Biochemist: Our target is a DUF3037 domain-containing protein from Spirosomataceae, possibly just one domain of it.

Its sequence is: MKKYQYQVLRYVHDQFTGEFVNVGVVVYSPQESFLKAAVCQRFNRITSLFPAANWRFISKLVKSFERSILSYSNRHQLEYETPDTLLSITKTILPPDDSALVLTEVRFGIDIDMESALRGLFDSLVDRYISSNEQSLSDDDVWRKKYKSYFDQYKITEKLVPHNVDTKNDTIKFDKAWKNEIWHFYQPISFDLQNNESIKNKVYRWSGILREMDTALEKVHITFMAILPKHQEKMYDFITHALDTDSESLKVELVQEDEAENLARRISAQMQEHFKNN

The starting minibinder, 68 residues long, is: SNMTFEELLTEAVEAIDMLEATLEERYYYRAIDLLNRAIPKAVPEEAMNLLRIRGKVEKFYEERVLNR

Computed backbone of the complex, before any changes:
């Protein structure tokens, strides 16, 4: 059984009212040579509570804190210094001031394993309701809830048909297609999923499909009608970079839900021009 | 005596380790006494941790000491 110290990292939205959200935890055990932080990766809870919150800025601050703790831990190993209190470490990393981030007083616990203690504290104090109660959206939910009404309004839906693309090694079906000089595909896709591993797996699957599509003999343009992971800059960059494919025969565009009406207007204009000449 | 919260935790860890190593009843009662003295000094999060650990110690004693 091992003793540890910890502090909770809080985002204070309004210092006047004291309204806050827990965004991280740092655990210290000098006897176990353990110093580590865990910080939130998802900021949709903060923006749901405080719509005006700058989640990109908050994300940058919590990542900077986590990196500073890691840097101190690595230097502490090299210098063989063992502070008695966690506070003496965190005072140098996040001094008390009027910044958006604050730490609680030093608290204590006992556990068998320090990694398990850190994970347990993070799950209970920071991530408590997100993993158990958050609903994910399916690809069909993205279509029905975010795009379909605009496509119906501009009379696009009635002009879309299923189409199969024969590639070198596969036949790939799209449910929403039309053709002028090239095939246009509109693929609903949700990255609003329960965890980052599910998002990564979907990205890898689509990256593989896009690589196979590049072996098709026909020219294609795929528009992903997406919901991206809310307030996760690293995952957002991963998705957009991984799906950024452009070749002579394959063009890929990624569209977000706030662009849904603009997309519908662009498609409608393209269809009107095409059918006018035919 | 006026043991601090941190001192009570240190002594409780030692008592639990001795219980696990020796299976002697005296270390069980010492561990439970120290945990029970620490809980009123704890903030809510700390108290919940200690209550969970007390439950594990009670279960270990029942399964490994009493049922042997």
């Amino acid at each position: 059984m091992k003793k540890y110290q910890y502090q909770v990292l809080r985002y204070v939205h309004d210092q006047f009212t004291g309204e806050f959200v827990n965004v991280g935890v740092v655990v210290y055990s000098p006897q176990e040579s353990f110093l580590k932080a865990a910080v939130c990766q998802r900021f949709n809870r903060i923006t749901s509570l405080f719509p005006a919150a700058n989640w990109r800025f908050i994300s940058k601050l919590v990542k900077s804190f986590e990196r500073s703790i890691l840097s101190y831990s690595n230097r502490h190993q090299l210098e063989y210094e063992t502070p008695d209190t966690l506070l003496s470490i965190t005072k140098t990393i996040l001094p008390p001031d009027d910044s958006a981030l604050v730490l609680t007083e030093v608290r204590f616990g006992i556990d068998i394993d320090m990694e398990s203690a850190l994970r347990g504290l993070f799950d209970s104090l920071v991530d408590r309701y997100i993993s158990s109660n958050e609903q994910s959206l399916s690809d069909d939910d993205v279509w029905r809830k975010k795009y379909k009404s605009y496509f119906d309004q501009y009379k696009i839906t009635e002009k879309l048909v299923p189409h199969n693309v024969d590639t070198k090694n596969d036949t790939i079906k799209f449910d929403k297609a039309w053709k002028n000089e090239i095939w246009h595909f509109y693929q609903p896709i949700s990255f609003d999923l329960q965890n980052n591993e599910s998002i990564k797996n979907k990205v890898y699957r689509w990256s593989g499909i896009l690589r196979e599509m590049d072996t098709a003999l026909e020219k294609v343009h795929i528009t992903f009608m997406a919901i991206l992971p809310k307030h996760q800059e690293k995952m957002y960059d991963f998705i957009t970079h991984a799906l950024d494919t452009d070749s002579e025969s394959l063009k890929v565009e990624l569209v977000q839900e706030d662009e849904a009406e603009n997309l519908a207007r662009r498609i409608s204009a393209q269809m009107q021009e095409h059918f006018k000449n035919n | 005596s006026n043991m601090t919260f941190e001192e009570l935790l240190t002594e409780a860890v030692e008592a639990i380790d001795m219980l696990e190593a020796t299976l002697e009843e005296r270390y069980y009662y010492r561990a439970i006494d120290l945990l029970n003295r620490a809980i009123p000094k704890a903030v809510p999060e700390e108290a919940m941790n200690l209550l969970r650990i007390r439950g594990k110690v009670e279960k270990f004693y029942e399964e490994r000491v009493l049922n042997r």

Where do they meet?

Structural biologist: Mainly along the target's strand from R107 to D111, with M1 and K3 nearby. The binder's first and third helices cover the target's hydrophobic F108 and I110, while polar side chains reach its backbone and charged groups. Every structure and binding outcome here is computed rather than measured.

Biochemist: True or false: A42G, in a binder loop, would cost some binding.

Structural biologist: False; it is predicted to gain binding. Neither residue keeps a lasting contact with the target, so contacts don't explain the gain. Glycine may let the loop bend more comfortably. This design becomes the template, the best so far, on which the next mutation is made.

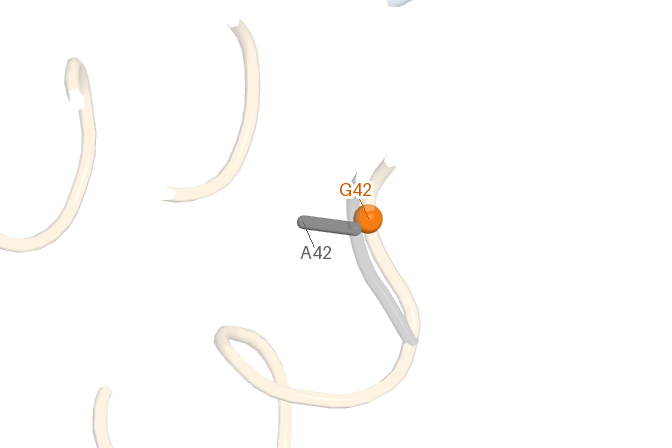
Binder mutation A42G, with the old binder overlaid on the new pose, the old residue gray and the new orange; target residues, blue in close-ups, are too distant to appear. In every panel, a dashed line is a polar contact in that particular model; the text counts only contacts that most of the models share.

Biochemist: Will E45D, in helix 3, let the binder engage the target more strongly?

Structural biologist: Yes, more strongly, by prediction. The glutamate hydrogen-bonds to target Y6 and forms a salt bridge with target R107. Aspartate keeps both and also packs against the target's Y6, R107 and L125, although binder E6 loses its salt bridge to target K3. The shorter acid seems to fit more snugly. E45D joins A42G in the template.

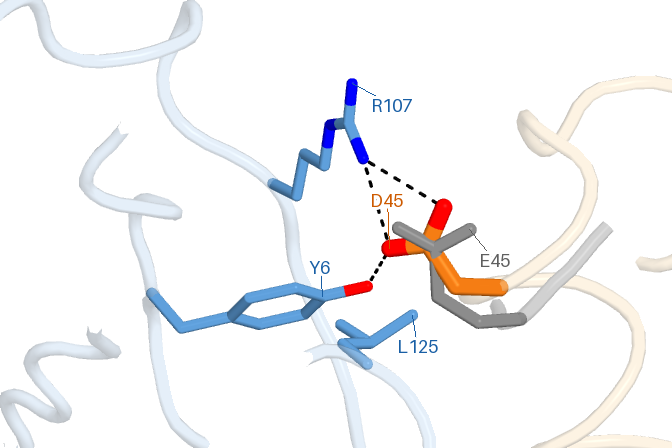
E45D with target residues Y6, R107 and L125.

Biochemist: How's binding affected by E46G, next door?

Structural biologist: Negatively, with a large predicted loss. Binder E46 lies against target R107 and hydrogen-bonds to the backbone of target F108. Glycine does neither and only grazes target Y6. Binder D45 also stops packing against R107, while binder N49 gains a hydrogen bond to target Y4. The glutamate looks like an anchor, and the template keeps it.

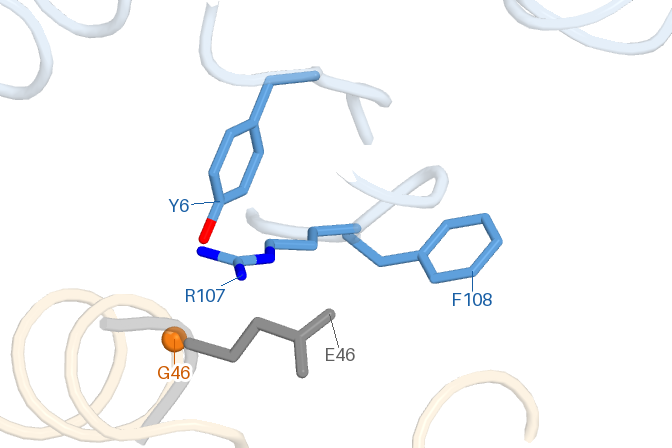
E46G with target residues Y6, R107 and F108.

Biochemist: Does binding survive L50F, further along helix 3, intact?

Structural biologist: No, it is predicted to weaken. Leucine rests against target I110, whereas phenylalanine merely brushes target F108 and G109, and binder L9 loses its packing on G109. The rigid ring is probably a poor shape for this space. L50 stays.

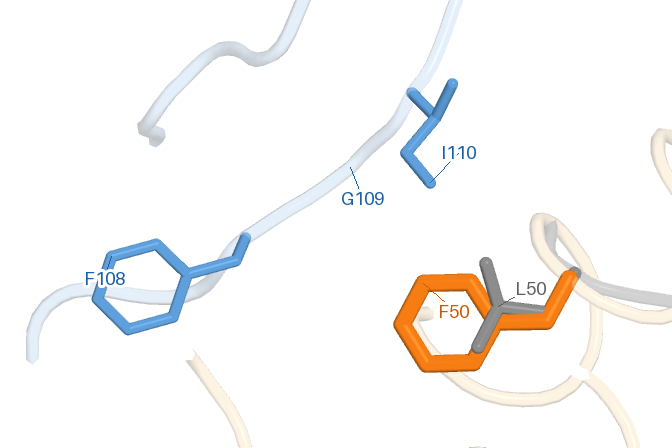
L50F with target residues F108, G109 and I110.

Biochemist: How is the thermodynamic favourability of binding affected by E62Y, late in helix 3?

Structural biologist: It is essentially unaffected in the model. Neither the acid nor the aromatic ring settles against the target, which probably explains the indifference. The mutation isn't carried forward.

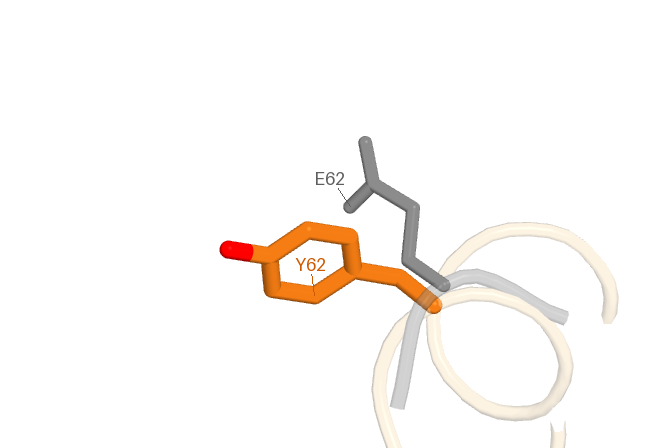
E62Y, with no target residue near enough to draw.

Biochemist: True or false: E46I, in helix 3, would cost the binder some of its binding.

Structural biologist: True, much of the predicted binding is lost. Isoleucine packs against target Y6 and G109 but gives up the glutamate's hold on R107 and the F108 backbone. Binder V43 and D45 stop packing against R107 too, and binder D17 loses its hydrogen bond to target M1. Binder E6 regains its salt bridge to target K3 and binder K56 meets target I112, apparently without compensating. The template stands.

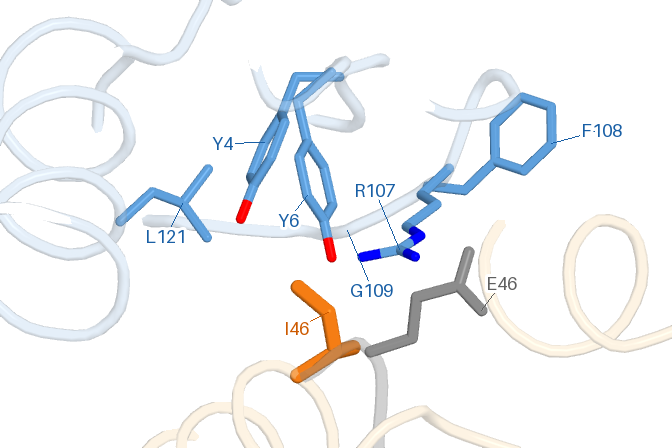
E46I with target residues including Y6, R107, F108 and G109.

Biochemist: Will the loop mutation V43W let the binder engage more strongly?

Structural biologist: No, about as strongly, according to the prediction. Valine already leans on target R107. Tryptophan keeps that contact and adds packing and a hydrogen bond with target E105. Those additions bring no evident benefit, so the template retains valine.

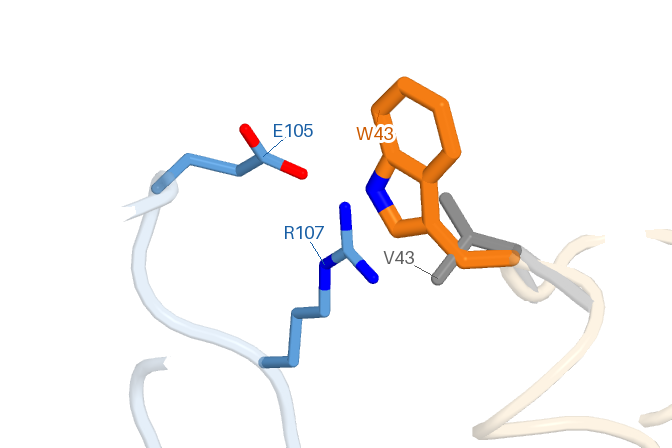
V43W with target residues E105 and R107.

Biochemist: How's binding affected by L50I in helix 3?

Structural biologist: It isn't, really, as modelled. Isoleucine sits against target I110 just as leucine does. Set beside phenylalanine, this suggests that the position suits a branched aliphatic side chain of about this size. Leucine remains in the template.

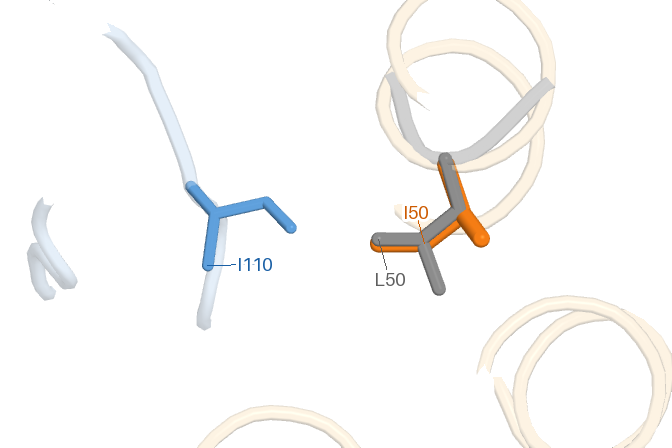
L50I with target residue I110.

Biochemist: Does binding survive E46M, in the same helix, intact?

Structural biologist: No, predicted binding weakens sharply. Methionine packs against target Y6 and F108, but lacks the glutamate's contact with R107 and its hydrogen bond to the F108 backbone. Other contacts hold, which points to a local cause: length and flexibility don't seem to replace the carboxylate. E46 stays.

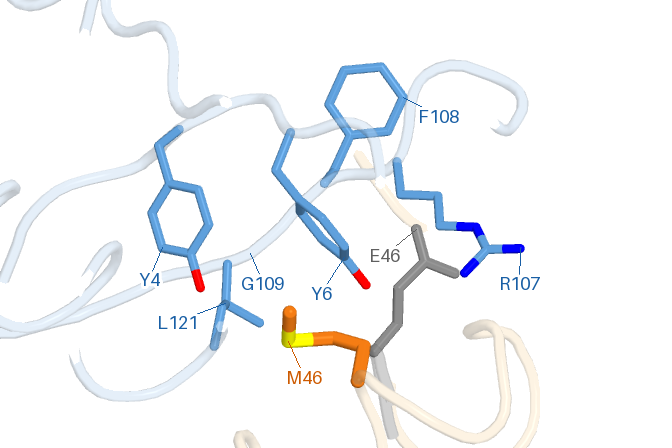
E46M with target residues including Y6, R107 and F108.

Biochemist: What does K56M, also in helix 3, do to the thermodynamic favourability of binding?

Structural biologist: It is expected to stay about level. Lysine has no persistent partner on the target, while methionine reaches target I112. That hydrophobic contact may be too peripheral to matter, and the template is unchanged.

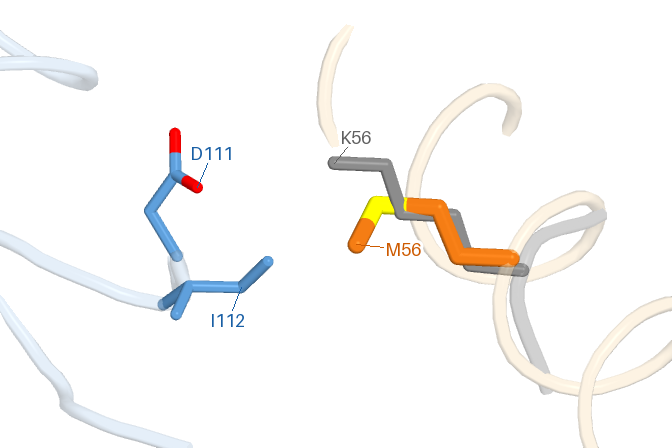
K56M with target residues D111 and I112.

Biochemist: True or false: E46N would cost the binder some of its grip.

Structural biologist: True, and the computed loss is large. Asparagine preserves the hydrogen bond to the backbone of target F108 and adds one to target Y6. Yet neither it nor binder D45 now packs against target R107. The backbone bond alone therefore appears insufficient, and the template keeps glutamate.

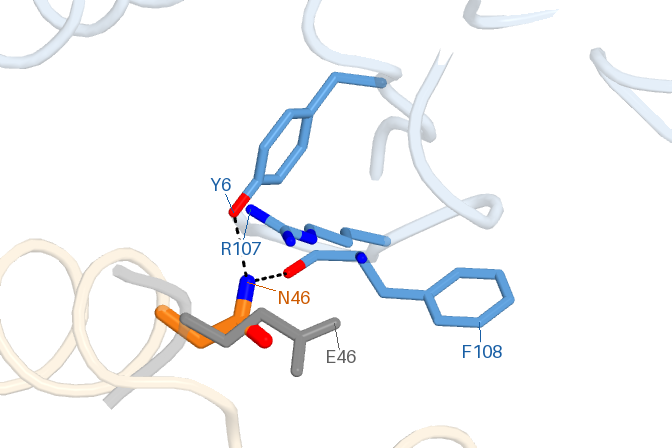
E46N with target residues Y6, R107 and F108.

Biochemist: Will L9Y, in helix 1, let the binder engage the target more strongly?

Structural biologist: No, less strongly, by prediction. Tyrosine retains leucine's packing against target F108, G109 and I110, reaches K3, and hydrogen-bonds to the target backbone at Y4 and G109. But binder T10 loses its hydrogen bond to K3, and binder V13 and I16 come away from target M1. Although V13 now meets K3 and binder K56 meets M1, the larger ring seems to disturb more than it contributes. L9 stays.

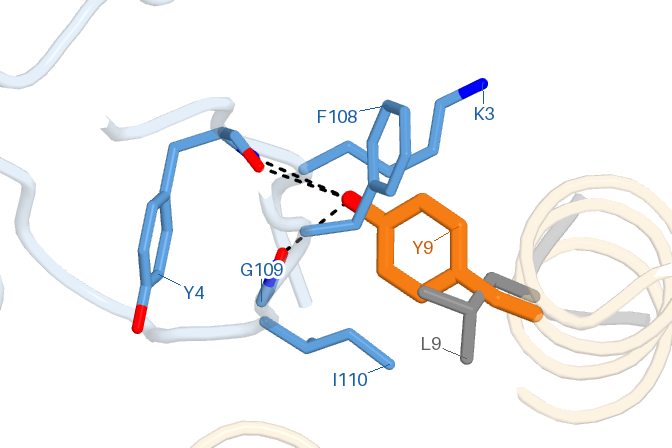
L9Y, with the old binder overlaid on the new pose, beside target K3, Y4, F108, G109 and I110.

Biochemist: How's binding affected by E46V, back in helix 3?

Structural biologist: Negatively; the design is predicted to be far worse. Valine packs only against target Y6, giving up target R107 and the bond to the F108 backbone, and binder D45 again loses its packing on R107. Every replacement tried here removes both the negative charge and this position's contact with R107, so glutamate's reach and charge probably work together. The template keeps E46.

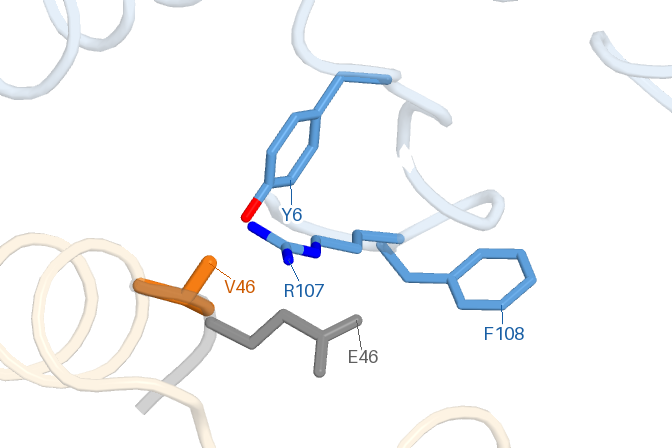
E46V with target residues Y6, R107 and F108.

Biochemist: Does binding survive E14K, a charge reversal in helix 1, intact?

Structural biologist: Yes, essentially intact in the prediction. Neither side chain makes a sustained contact with the target, so the charge here appears to matter little. The mutation isn't adopted.

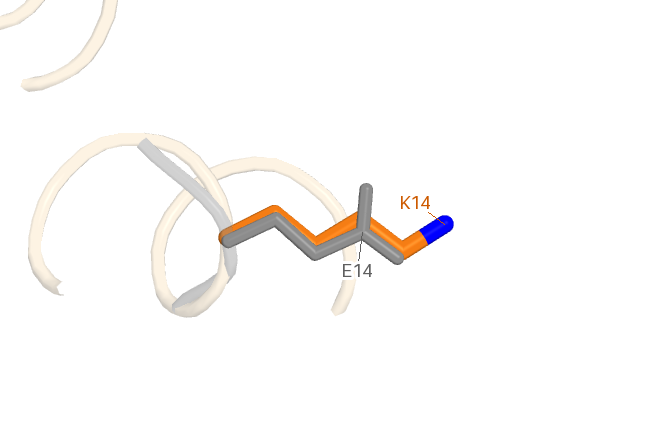
E14K, with no target residue close enough to show.

Biochemist: Which design comes out best overall?

Structural biologist: The one carrying A42G and E45D. It is predicted to bind far better than the starting design, and its interface is modelled with confidence.

Its sequence is: SNMTFEELLTEAVEAIDMLEATLEERYYYRAIDLLNRAIPKGVPDEAMNLLRIRGKVEKFYEERVLNR

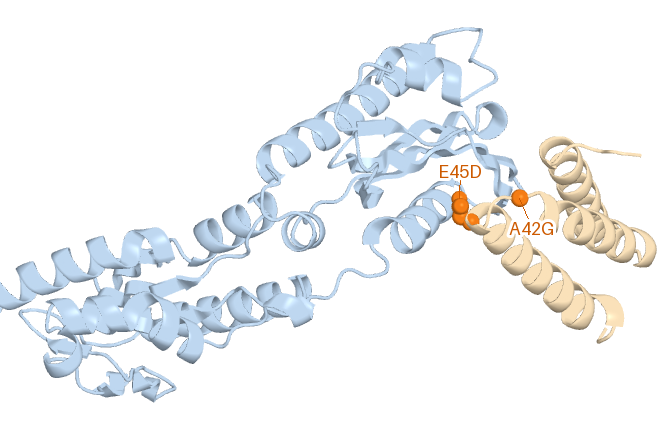
The whole final complex, with the target pale blue, the binder pale orange, and the A42G and E45D positions as orange spheres.

Biochemist: So what does this target want from a binder?

Structural biologist: The predictions favor a pair of binder acids beside target R107: a short aspartate at 45 for the salt bridge and close packing, and a glutamate at 46 that lies against the arginine while bonding to the F108 backbone. They also prefer glycine to alanine at loop position 42.

Alongside these, the modelled interface rests on hydrophobic binder residues F5, L9, V13, I16, L50 and I53, covering target M1 and the stretch from F108 to I110. Binder T10, D17 and N49 add hydrogen bonds. Of these positions, only 9 and 50 are probed by mutation: leucine suits 9, and leucine or isoleucine suits 50.

The predictions argue most strongly against replacing E46, and also against tyrosine at 9 or phenylalanine at 50. The changes at binder positions 14, 43, 56 and 62 are tolerated but bring no clear predicted gain, even where they add contacts.